Q: A phenylalanine sits on a loop at this binding site, just ahead of a pair of glycines. The target is a ubiquitin-like protease family profile domain-containing protein from Oomycota, and the design is a 73-residue minibinder.

The target sequence: MAVTQVLNYHDVQLYDSDVALFATRQWLNDNAINFYLQFLTHDALNGGAVADLLLMDPAVVSCMMLQCDDDDEYEDLGRGLTLDSKRVCFIPMNDNDQFGGESTHWSLLVYRRDERTFAHYDSSSGHNAHAAKRIMAEFEKMLRLCGAVDGHAAKATFVDVRETPQQRNGYDCGMYVLVITEYLCRKYVHEQQQQRGDGGNAEPMPSMQAFVTPERVTRTRLEMPALVQRLRREQQAAGGHR

The starting binder: MLELIRKMAELFEDMQYNGGNSEKNAEYRQLLHEFKQEYRAAPPEEKKEGKKEYKKFLAFMIEMFRRLRRRRR

Backbone model:
């Protein structure tokens, strides 16, 4: 059956087959993950602190891991991502380590520049820790080669976050990546507003455990087709008459 | 060097559709090595064209990753 493009949203060309992965309780592909990350970046999050955040396309992470070879390639990629302007980088990752290899699990690696820490969030505890350390090594090489970190700085710290919410089925790992990312982004923006005084007496953020629940994961999956149609209508209205 | 980019793209595409293994990945790495050697030795005009085609290949690779993620069973 032919696939149909249903939305061109920033750097994402989204197809009906991608959207179906949300609603049919299937493992998310790179395109579905990147769509939601772009939605967080451009629409769901507000305020100047959003510019501090990099939400990486998982396909770009794969390209870094499998294709980058020369120092120039790492430097070019890091400059293209503007890593020197990012305070928090979200690195959706999987356990595949070769071209044409199979992967079984999505997890999330988060780099925080001020703390020089890579924190790994794995909704199937312990599964991706080895892959995450490999990705940390490559990302740190890129940070040094593009000048986002001093070449002589000490190595960053790795933390496998024990309290990460755990998935209860075999297909939600990508959704846990997305909902954990959303939580951490909202927490970052909230904290920046508090430091500047812009948020006034805003309520404290919930814990990750209270936010990232199986119910929220399911609700978010089911809402994706409607979100895509809403964004499609908004683009058609703007592009067709302006 | 453009022929080496085509061979890399063909092998990459084969691995994405049909699966990879250590032998195909090693073959890919050898092609990449040969491309880099030809690139370094090339005159400036050939370097410019080679870099342009290599960047097109990288964009193709990213698109293939976006659409075709192999999952174990």
């Amino acid at each position: 059956m032919a696939v149909t493009q249903v939305l061109n949203y920033h750097d994402v060309q989204l197809y009906d087959s991608d959207v179906a992965l949300f609603a049919t309780r299937q493992w998310l592909n790179d395109n579905a993950i990147n769509f939601y990350l772009q939605f967080l970046t451009h629409d769901a999050l507000n305020g100047g602190a959003v510019a501090d955040l990099l939400l990486m396309d998982p396909a770009v992470v794969s390209c870094m891991m499998l294709q980058c070879d020369d120092d120039d390639e790492y430097e070019d990629l890091g400059r293209g991502l503007t890593l020197d302007s990012k305070r928090v980088c979200f690195i959706p990752m999987n356990d595949n380590d070769q071209f044409g290899g199979e992967s079984t699990h999505w997890s999330l690696l988060v780099y925080r520049r001020d703390e020089r820490t890579f924190a790994h969030y794995d909704s199937s505890s312990g599964h991706n820790a080895h892959a995450a350390k490999r990705i940390m090594a490559e990302f740190e090489k890129m940070l040094r080669l593009c000048g986002a970190v001093d070449g002589h700085a000490a190595k960053a710290t790795f933390v496998d976050v024990r309290e990460t919410p755990q998935q209860r089925n075999g297909y939600d790992c990508g959704m846990y990546v997305l909902v954990i990312t959303e939580y951490l982004c909202r927490k970052y923006v909230h904290e920046q507003q508090q430091q500047r005084g812009d948020g006034g007496n805003a309520e404290p953020m919930p814990s990750m455990q209270a936010f990232v629940t199986p119910e929220r994961v399911t609700r978010t999956r089911l809402e994706m087709p409607a979100l895509v149609q809403r964004l499609r209508r908004e683009q058609q209205a703007a592009g067709g008459h302006r | 060097m453009l022929e080496l980019i085509r061979k890399m793209a063909e092998l990459f595409e084969d691995m994405q559709y049909n699966g990879g293994n250590s032998e195909k990945n090693a073959e890919y790495r050898q092609l990449l090595h040969e491309f880099k050697q030809e690139y370094r030795a090339a005159p400036p005009e050939e370097k410019k064209e080679g870099k342009k085609e290599y960047k097109k290949f990288l964009a193709f690779m990213i698109e293939m990753f976006r659409r075709l993620r192999r999952r174990r069973r």

How do they fit together?

A: That phenylalanine is target F99, and side chains from all three binder helices gather around it. Helices 2 and 3 also meet target Q67 and the acidic residues beyond it, while an arginine-rich tail lies along target W27 and E102. All the structures and outcomes here are computed predictions, not measurements. Each mutant is compared with the working design, meaning the best one so far.

Q: I'm deciding whether to order the Y28D mutant. Does it bind better or worse than the starting design?

A: Far worse; predicted binding drops sharply. Binder Y28, on helix 2, lies against target Q67 and F99 and hydrogen bonds to Q67. The mutant has no reliable modelled placement, so its contacts are unknown. A short, charged aspartate probably cannot fill the ring's space and is costly to bury beside F99.

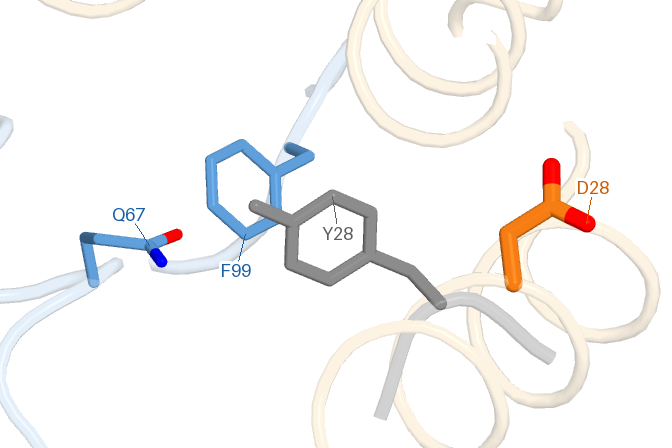
Y28D laid onto the earlier design's pose, with the old side chain in gray, the new one in orange, and target Q67 and F99 in blue. The close-ups each come from a single predicted structure, whose polar contacts are dashed; the text follows the consensus of the predictions, so the two can differ.

Q: True or false: M15I makes it a weaker binder.

A: True, it is predicted to become much weaker. Binder M15, on helix 1, touches target F99, and so does isoleucine. However, binder Q16 and G20 lose their hydrogen bonds to the backbone of target G100, and binder N25 stops resting against F99. The branched side chain may fit less well than flexible methionine, unsettling the hold on this loop.

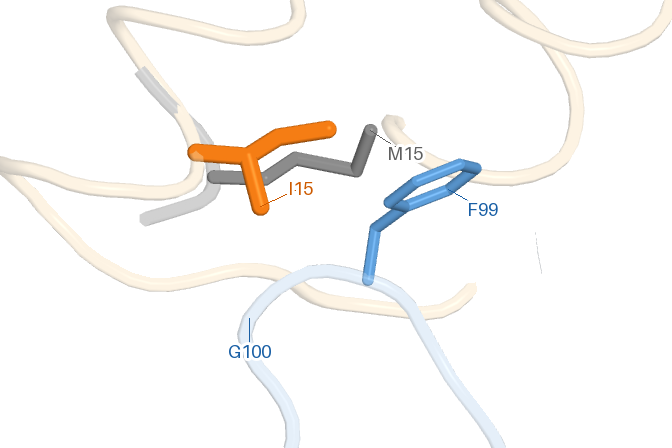
M15I with target F99 and G100.

Q: Briefly: Y28F and binding?

A: The edit impairs it, as modelled. Phenylalanine keeps the ring against target F99 but loses both the hydrogen bond and the packing with target Q67. Contacts around target F99 and G100 rearrange too. Since only the hydroxyl is removed, that group probably helps anchor helix 2 to Q67.

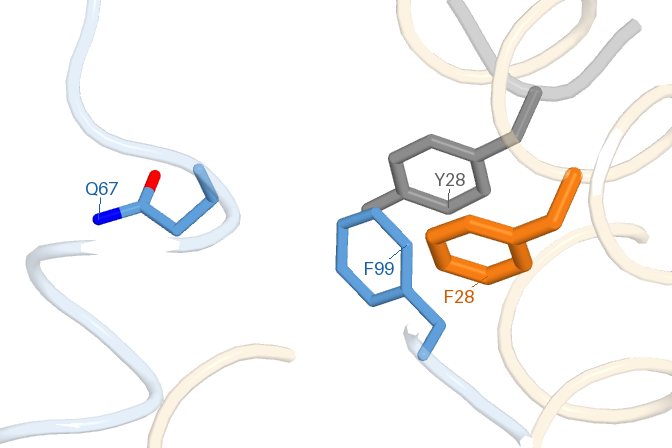
Y28F with target Q67 and F99.

Q: Quick sanity check on R69T: gain, loss, or wash?

A: A predicted wash. Binder R69, in the tail, leans on target W27, forms a salt bridge with target D30 and hydrogen bonds to target S62. Threonine makes only a hydrogen bond to D30. A small polar contact may be enough here, but the working design keeps arginine.

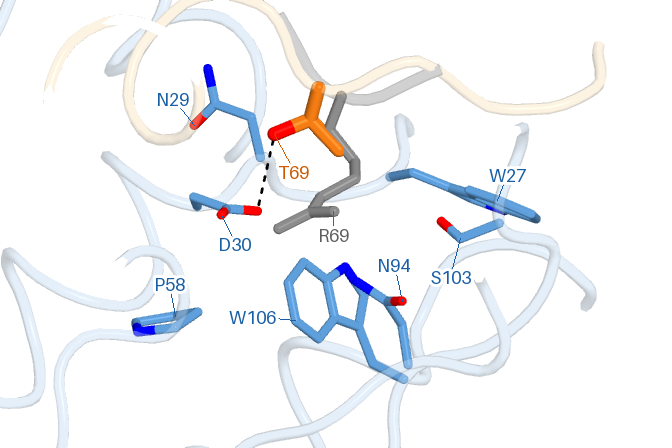
R69T among target residues including W27, N29 and D30.

Q: If I order L32H, should I expect better or worse binding than the working design?

A: Better; predicted binding improves. Binder L32, on helix 2, only grazes target Q67 and D69. Histidine sits against Q67 and hydrogen bonds to both it and target E73. Binder K36 also gains a salt bridge with target D72 and contact with E73, and binder M61 now meets target C63. A compact ring that can donate and accept hydrogen bonds seems to suit this polar patch better than leucine does. L32H joins the working design.

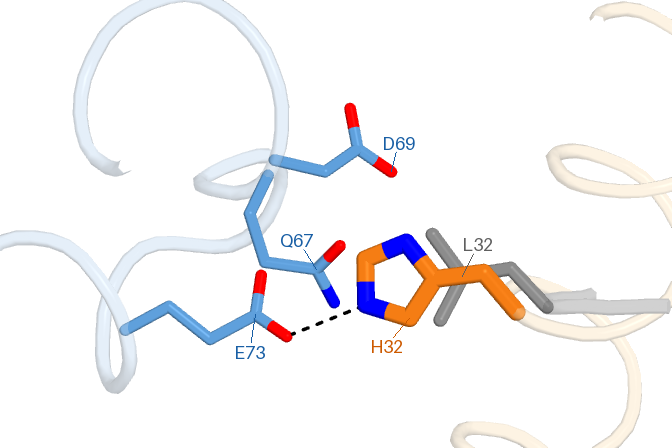
L32H with target Q67, D69 and E73.

Q: True or false: R72K weakens binding.

A: False; computed binding barely shifts. In the working design, tail residue R72 just brushes target W27 and E102, and lysine finds no lasting contact. The charge is preserved and there appears to be little to lose. The edit is not kept.

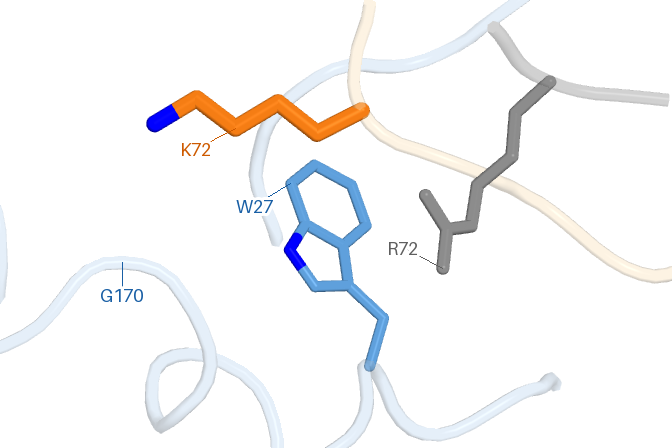
R72K with target W27 and G170, the old binder laid onto the new pose.

Q: In brief, what does Y39H do to binding?

A: It has no appreciable predicted effect. Binder Y39, on helix 2, lies at the fringe of the interface near target D72, and histidine has no consistent partner. Binder R70 loses its packing against target G100 and E102 without evident cost. Tyrosine stays.

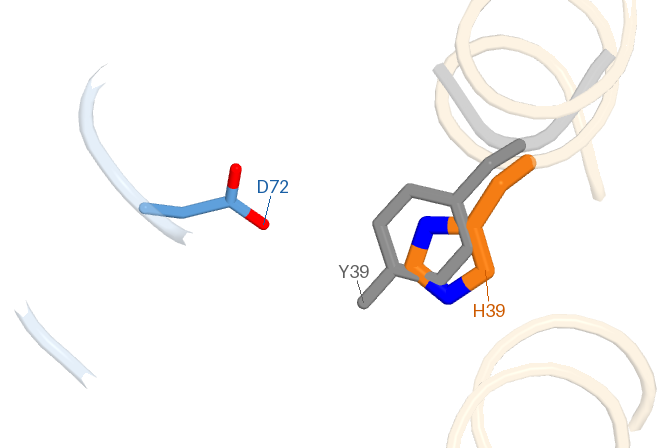
Y39H with target D72.

Q: Is R29K a gain, a loss, or a wash?

A: A wash, by prediction. In the working design, R29 on helix 2 has no persistent hold on the target, and lysine gains none, which may be why the swap is tolerated. Binder R70 loses contact with target G100 and E102, salt bridge included, so those interactions look dispensable. The working design is unchanged.

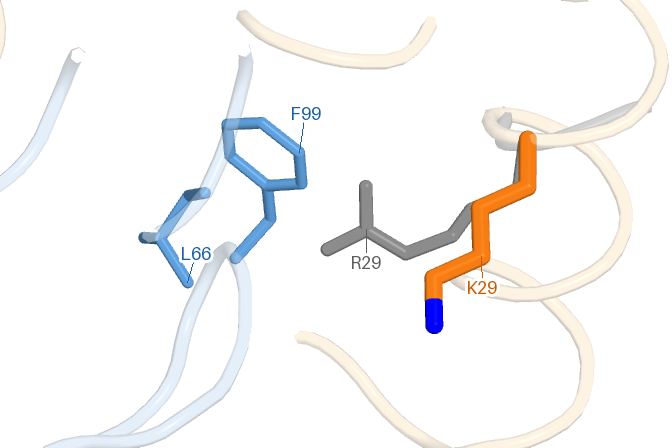
R29K with target L66 and F99.

Q: I'm considering ordering H32R. Better or worse than the working design?

A: Worse; modelled binding drops. Arginine gives up histidine's hydrogen bonds to the side chains of target Q67 and E73, reaching instead to the backbone of target L66 and Q67 and lying against target D69. Binder K36 switches a salt bridge from target D72 to D69 and loses its packing with E73. Although the patch is acidic, the fit of the histidine apparently matters more than added positive charge.

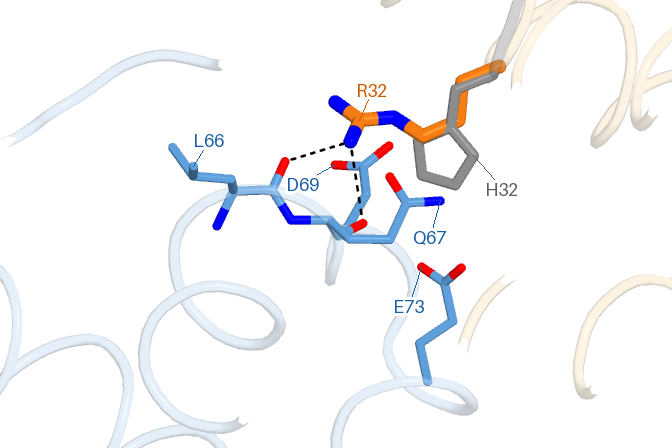
H32R with target L66, Q67, D69 and E73.

Q: True or false: Q16K gives a weaker binder.

A: True, it is expected to bind more weakly. Binder Q16, on helix 1, hydrogen bonds to the backbone of target G100, whereas lysine settles on nothing. Binder R70 loses contacts too, but similar losses are harmless in R29K. The likelier cause is the missing bond to G100, or a charge that sits poorly beside that loop.

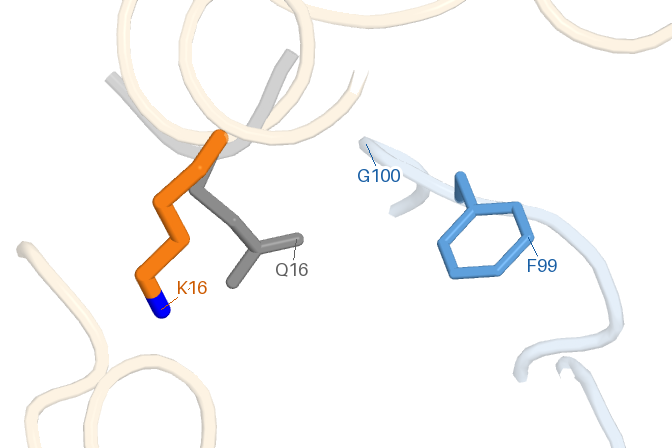
Q16K with target F99 and G100.

Q: Briefly: R66M and binding?

A: The edit impairs predicted binding. Binder R66, on helix 3, forms salt bridges with target D11 and D57 and hydrogen bonds to the backbone of target D11 and N31. Methionine nestles against target N31, N34, D57 and A59, but it cannot pair with the aspartates. That packing does not seem to repay the lost polar interactions.

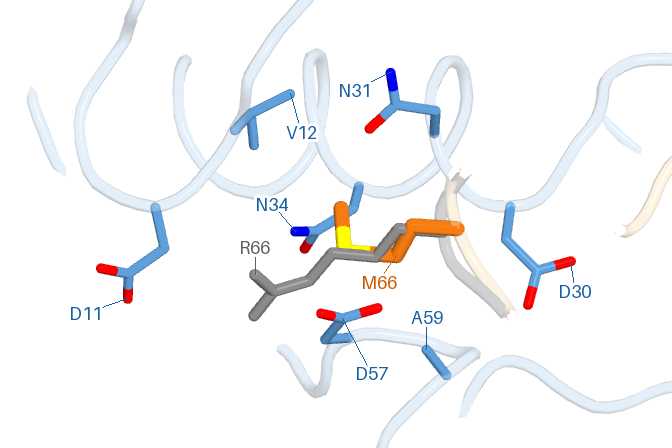
R66M among target residues including D11, N31, N34, D57 and A59.

Q: Quick check on R71F: gain, loss, or wash?

A: A predicted gain. Binder R71, in the tail, makes only glancing contact with target E102. Phenylalanine tucks against target W27, N29, S103 and W106, although binder F65 loses touch with target F99. The tryptophans offer broad nonpolar surfaces, which plausibly suit an aromatic ring and give the tail an anchor. R71F is carried forward alongside L32H.

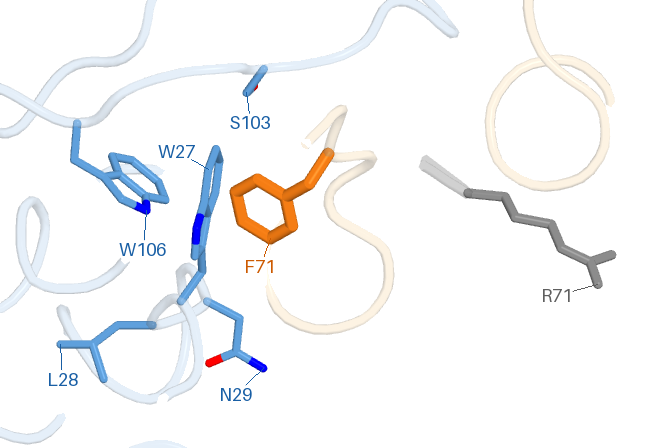
R71F with target W27, L28, N29, S103 and W106, the old binder laid onto the new pose.

Q: Before I order M15D, does it bind better or worse than the working design?

A: Far worse; computed binding falls steeply. Aspartate still touches target F99 and even adds a hydrogen bond to the backbone of target G100. Yet binder G20 loses its backbone bond to G100, and binder N25 loses both its bond and its packing with F99. New contacts from binder F65 and F71 do not compensate. Taken with M15I, this suggests that methionine's shape, as well as its nonpolar character, helps seat the target loop.

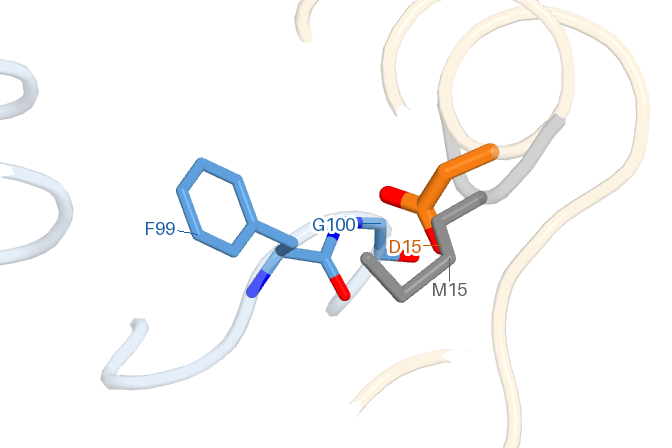
M15D with target F99 and G100.

Q: True or false: N25K weakens the binder's grip.

A: True, the predicted grip is weaker. Binder N25, on helix 2, rests against target F99 and hydrogen bonds to its backbone. Lysine makes its contacts with target Q98 instead. Among other shifts, the backbone bond between binder G20 and target G100 disappears, as in both M15 mutants. The short amide probably matches the distance to the loop better than lysine's long chain.

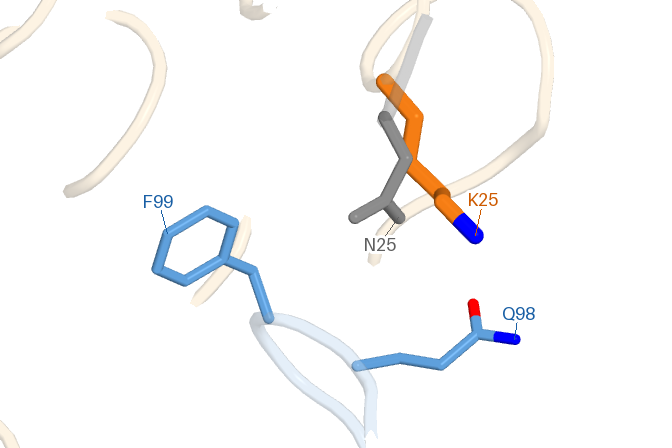
N25K with target Q98 and F99.

Q: In short, how does R40A affect binding?

A: Hardly at all, as modelled. Alanine removes the salt bridge from binder R40, on helix 2, to target D70 and offers no replacement, while binder F65 regains contact with target F99. Salt bridges often contribute little when water competes for the charges, which may apply here. The edit is not adopted.

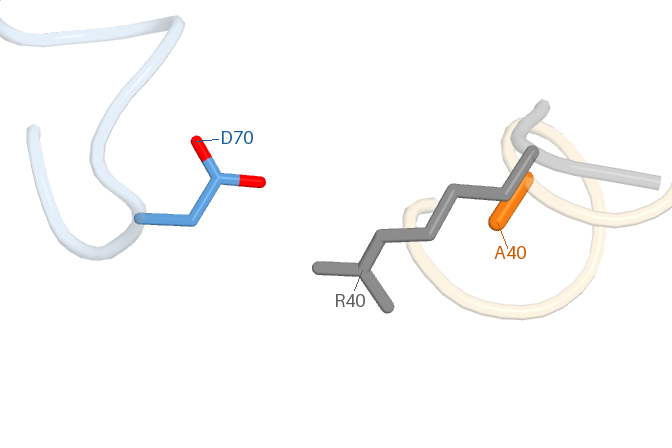
R40A with target D70.

Q: And I62V: gain, loss, or wash?

A: A wash in the predictions. Binder I62, on helix 3, sits against target V60 and C63, and valine reaches the same residues despite being a carbon smaller. Binder F65 again picks up target F99. Either branched side chain seems adequate for this nonpolar patch, and isoleucine stays.

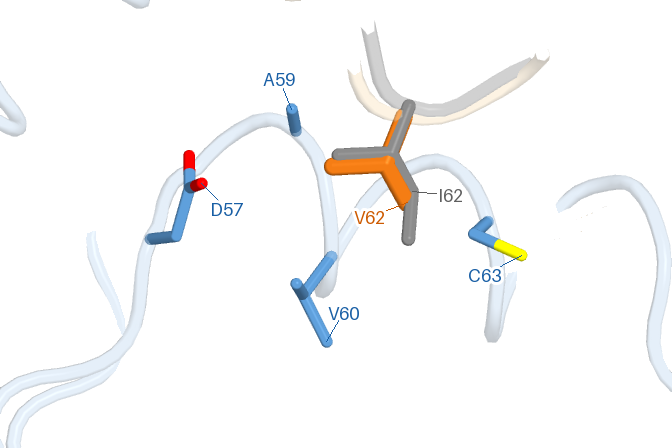
I62V with target D57, A59, V60 and C63.

Q: I'm weighing an order for F12L. Better or worse than the working design?

A: Neither; predicted binding is about the same. Binder F12, on helix 1, contacts target F99, and leucine does too. Binder F65 gains contact with F99, while binder I62 loses it with target C63. Nonpolar bulk appears sufficient at position 12 without an aromatic ring. The edit is left out.

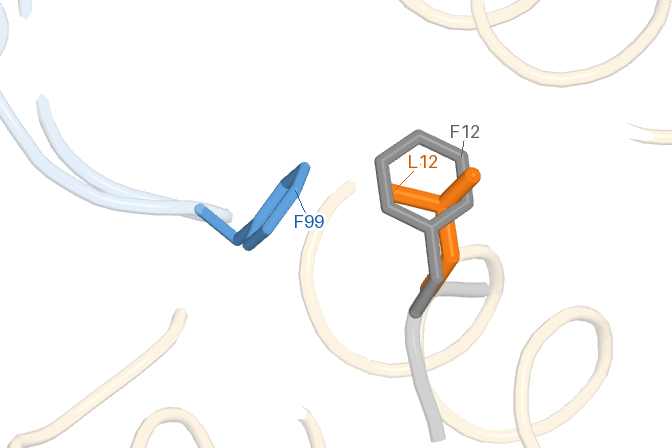
F12L with target F99.

Q: Which design comes out best overall?

A: The one carrying L32H and R71F. It is predicted to bind far better than the start, and its interface is modelled with confidence.

Its sequence: MLELIRKMAELFEDMQYNGGNSEKNAEYRQLHHEFKQEYRAAPPEEKKEGKKEYKKFLAFMIEMFRRLRRFRR

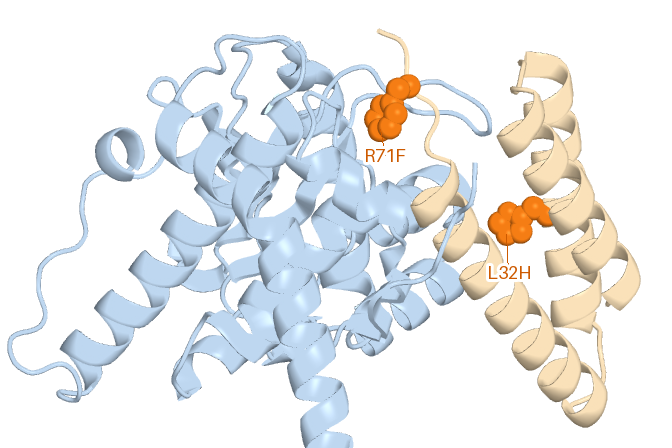
The whole final complex, with the target in pale blue, the binder in pale orange, and the side chains from L32H and R71F as orange spheres.

Q: What does this target want from a binder?

A: The predictions favor a close fit around target F99 and G100. That means methionine at binder position 15, glutamine at 16 and asparagine at 25, with the backbone of binder G20 placed to bond to the loop. At target Q67 and E73, they favor rings that can also hydrogen bond: binder Y28 reaches Q67, and H32 reaches both. They also favor arginine at binder position 66, facing target D11 and D57, and phenylalanine at 71, against target W27 and W106. Binder K36, Y54, M61 and F65 contribute contacts as well, but no mutant tests them.

There is more freedom at binder positions 12 and 62, which accept a somewhat smaller nonpolar residue, and at 29, 39, 40, 69 and 72, where the edits tried make little predicted difference. The edits to avoid most are aspartate at binder position 15 or 28 and isoleucine at 15. The predictions also disfavor removing the Y28 hydroxyl, trading R66 for methionine, and putting long, positive side chains at 16, 25 or 32, where shorter polar ones already fit.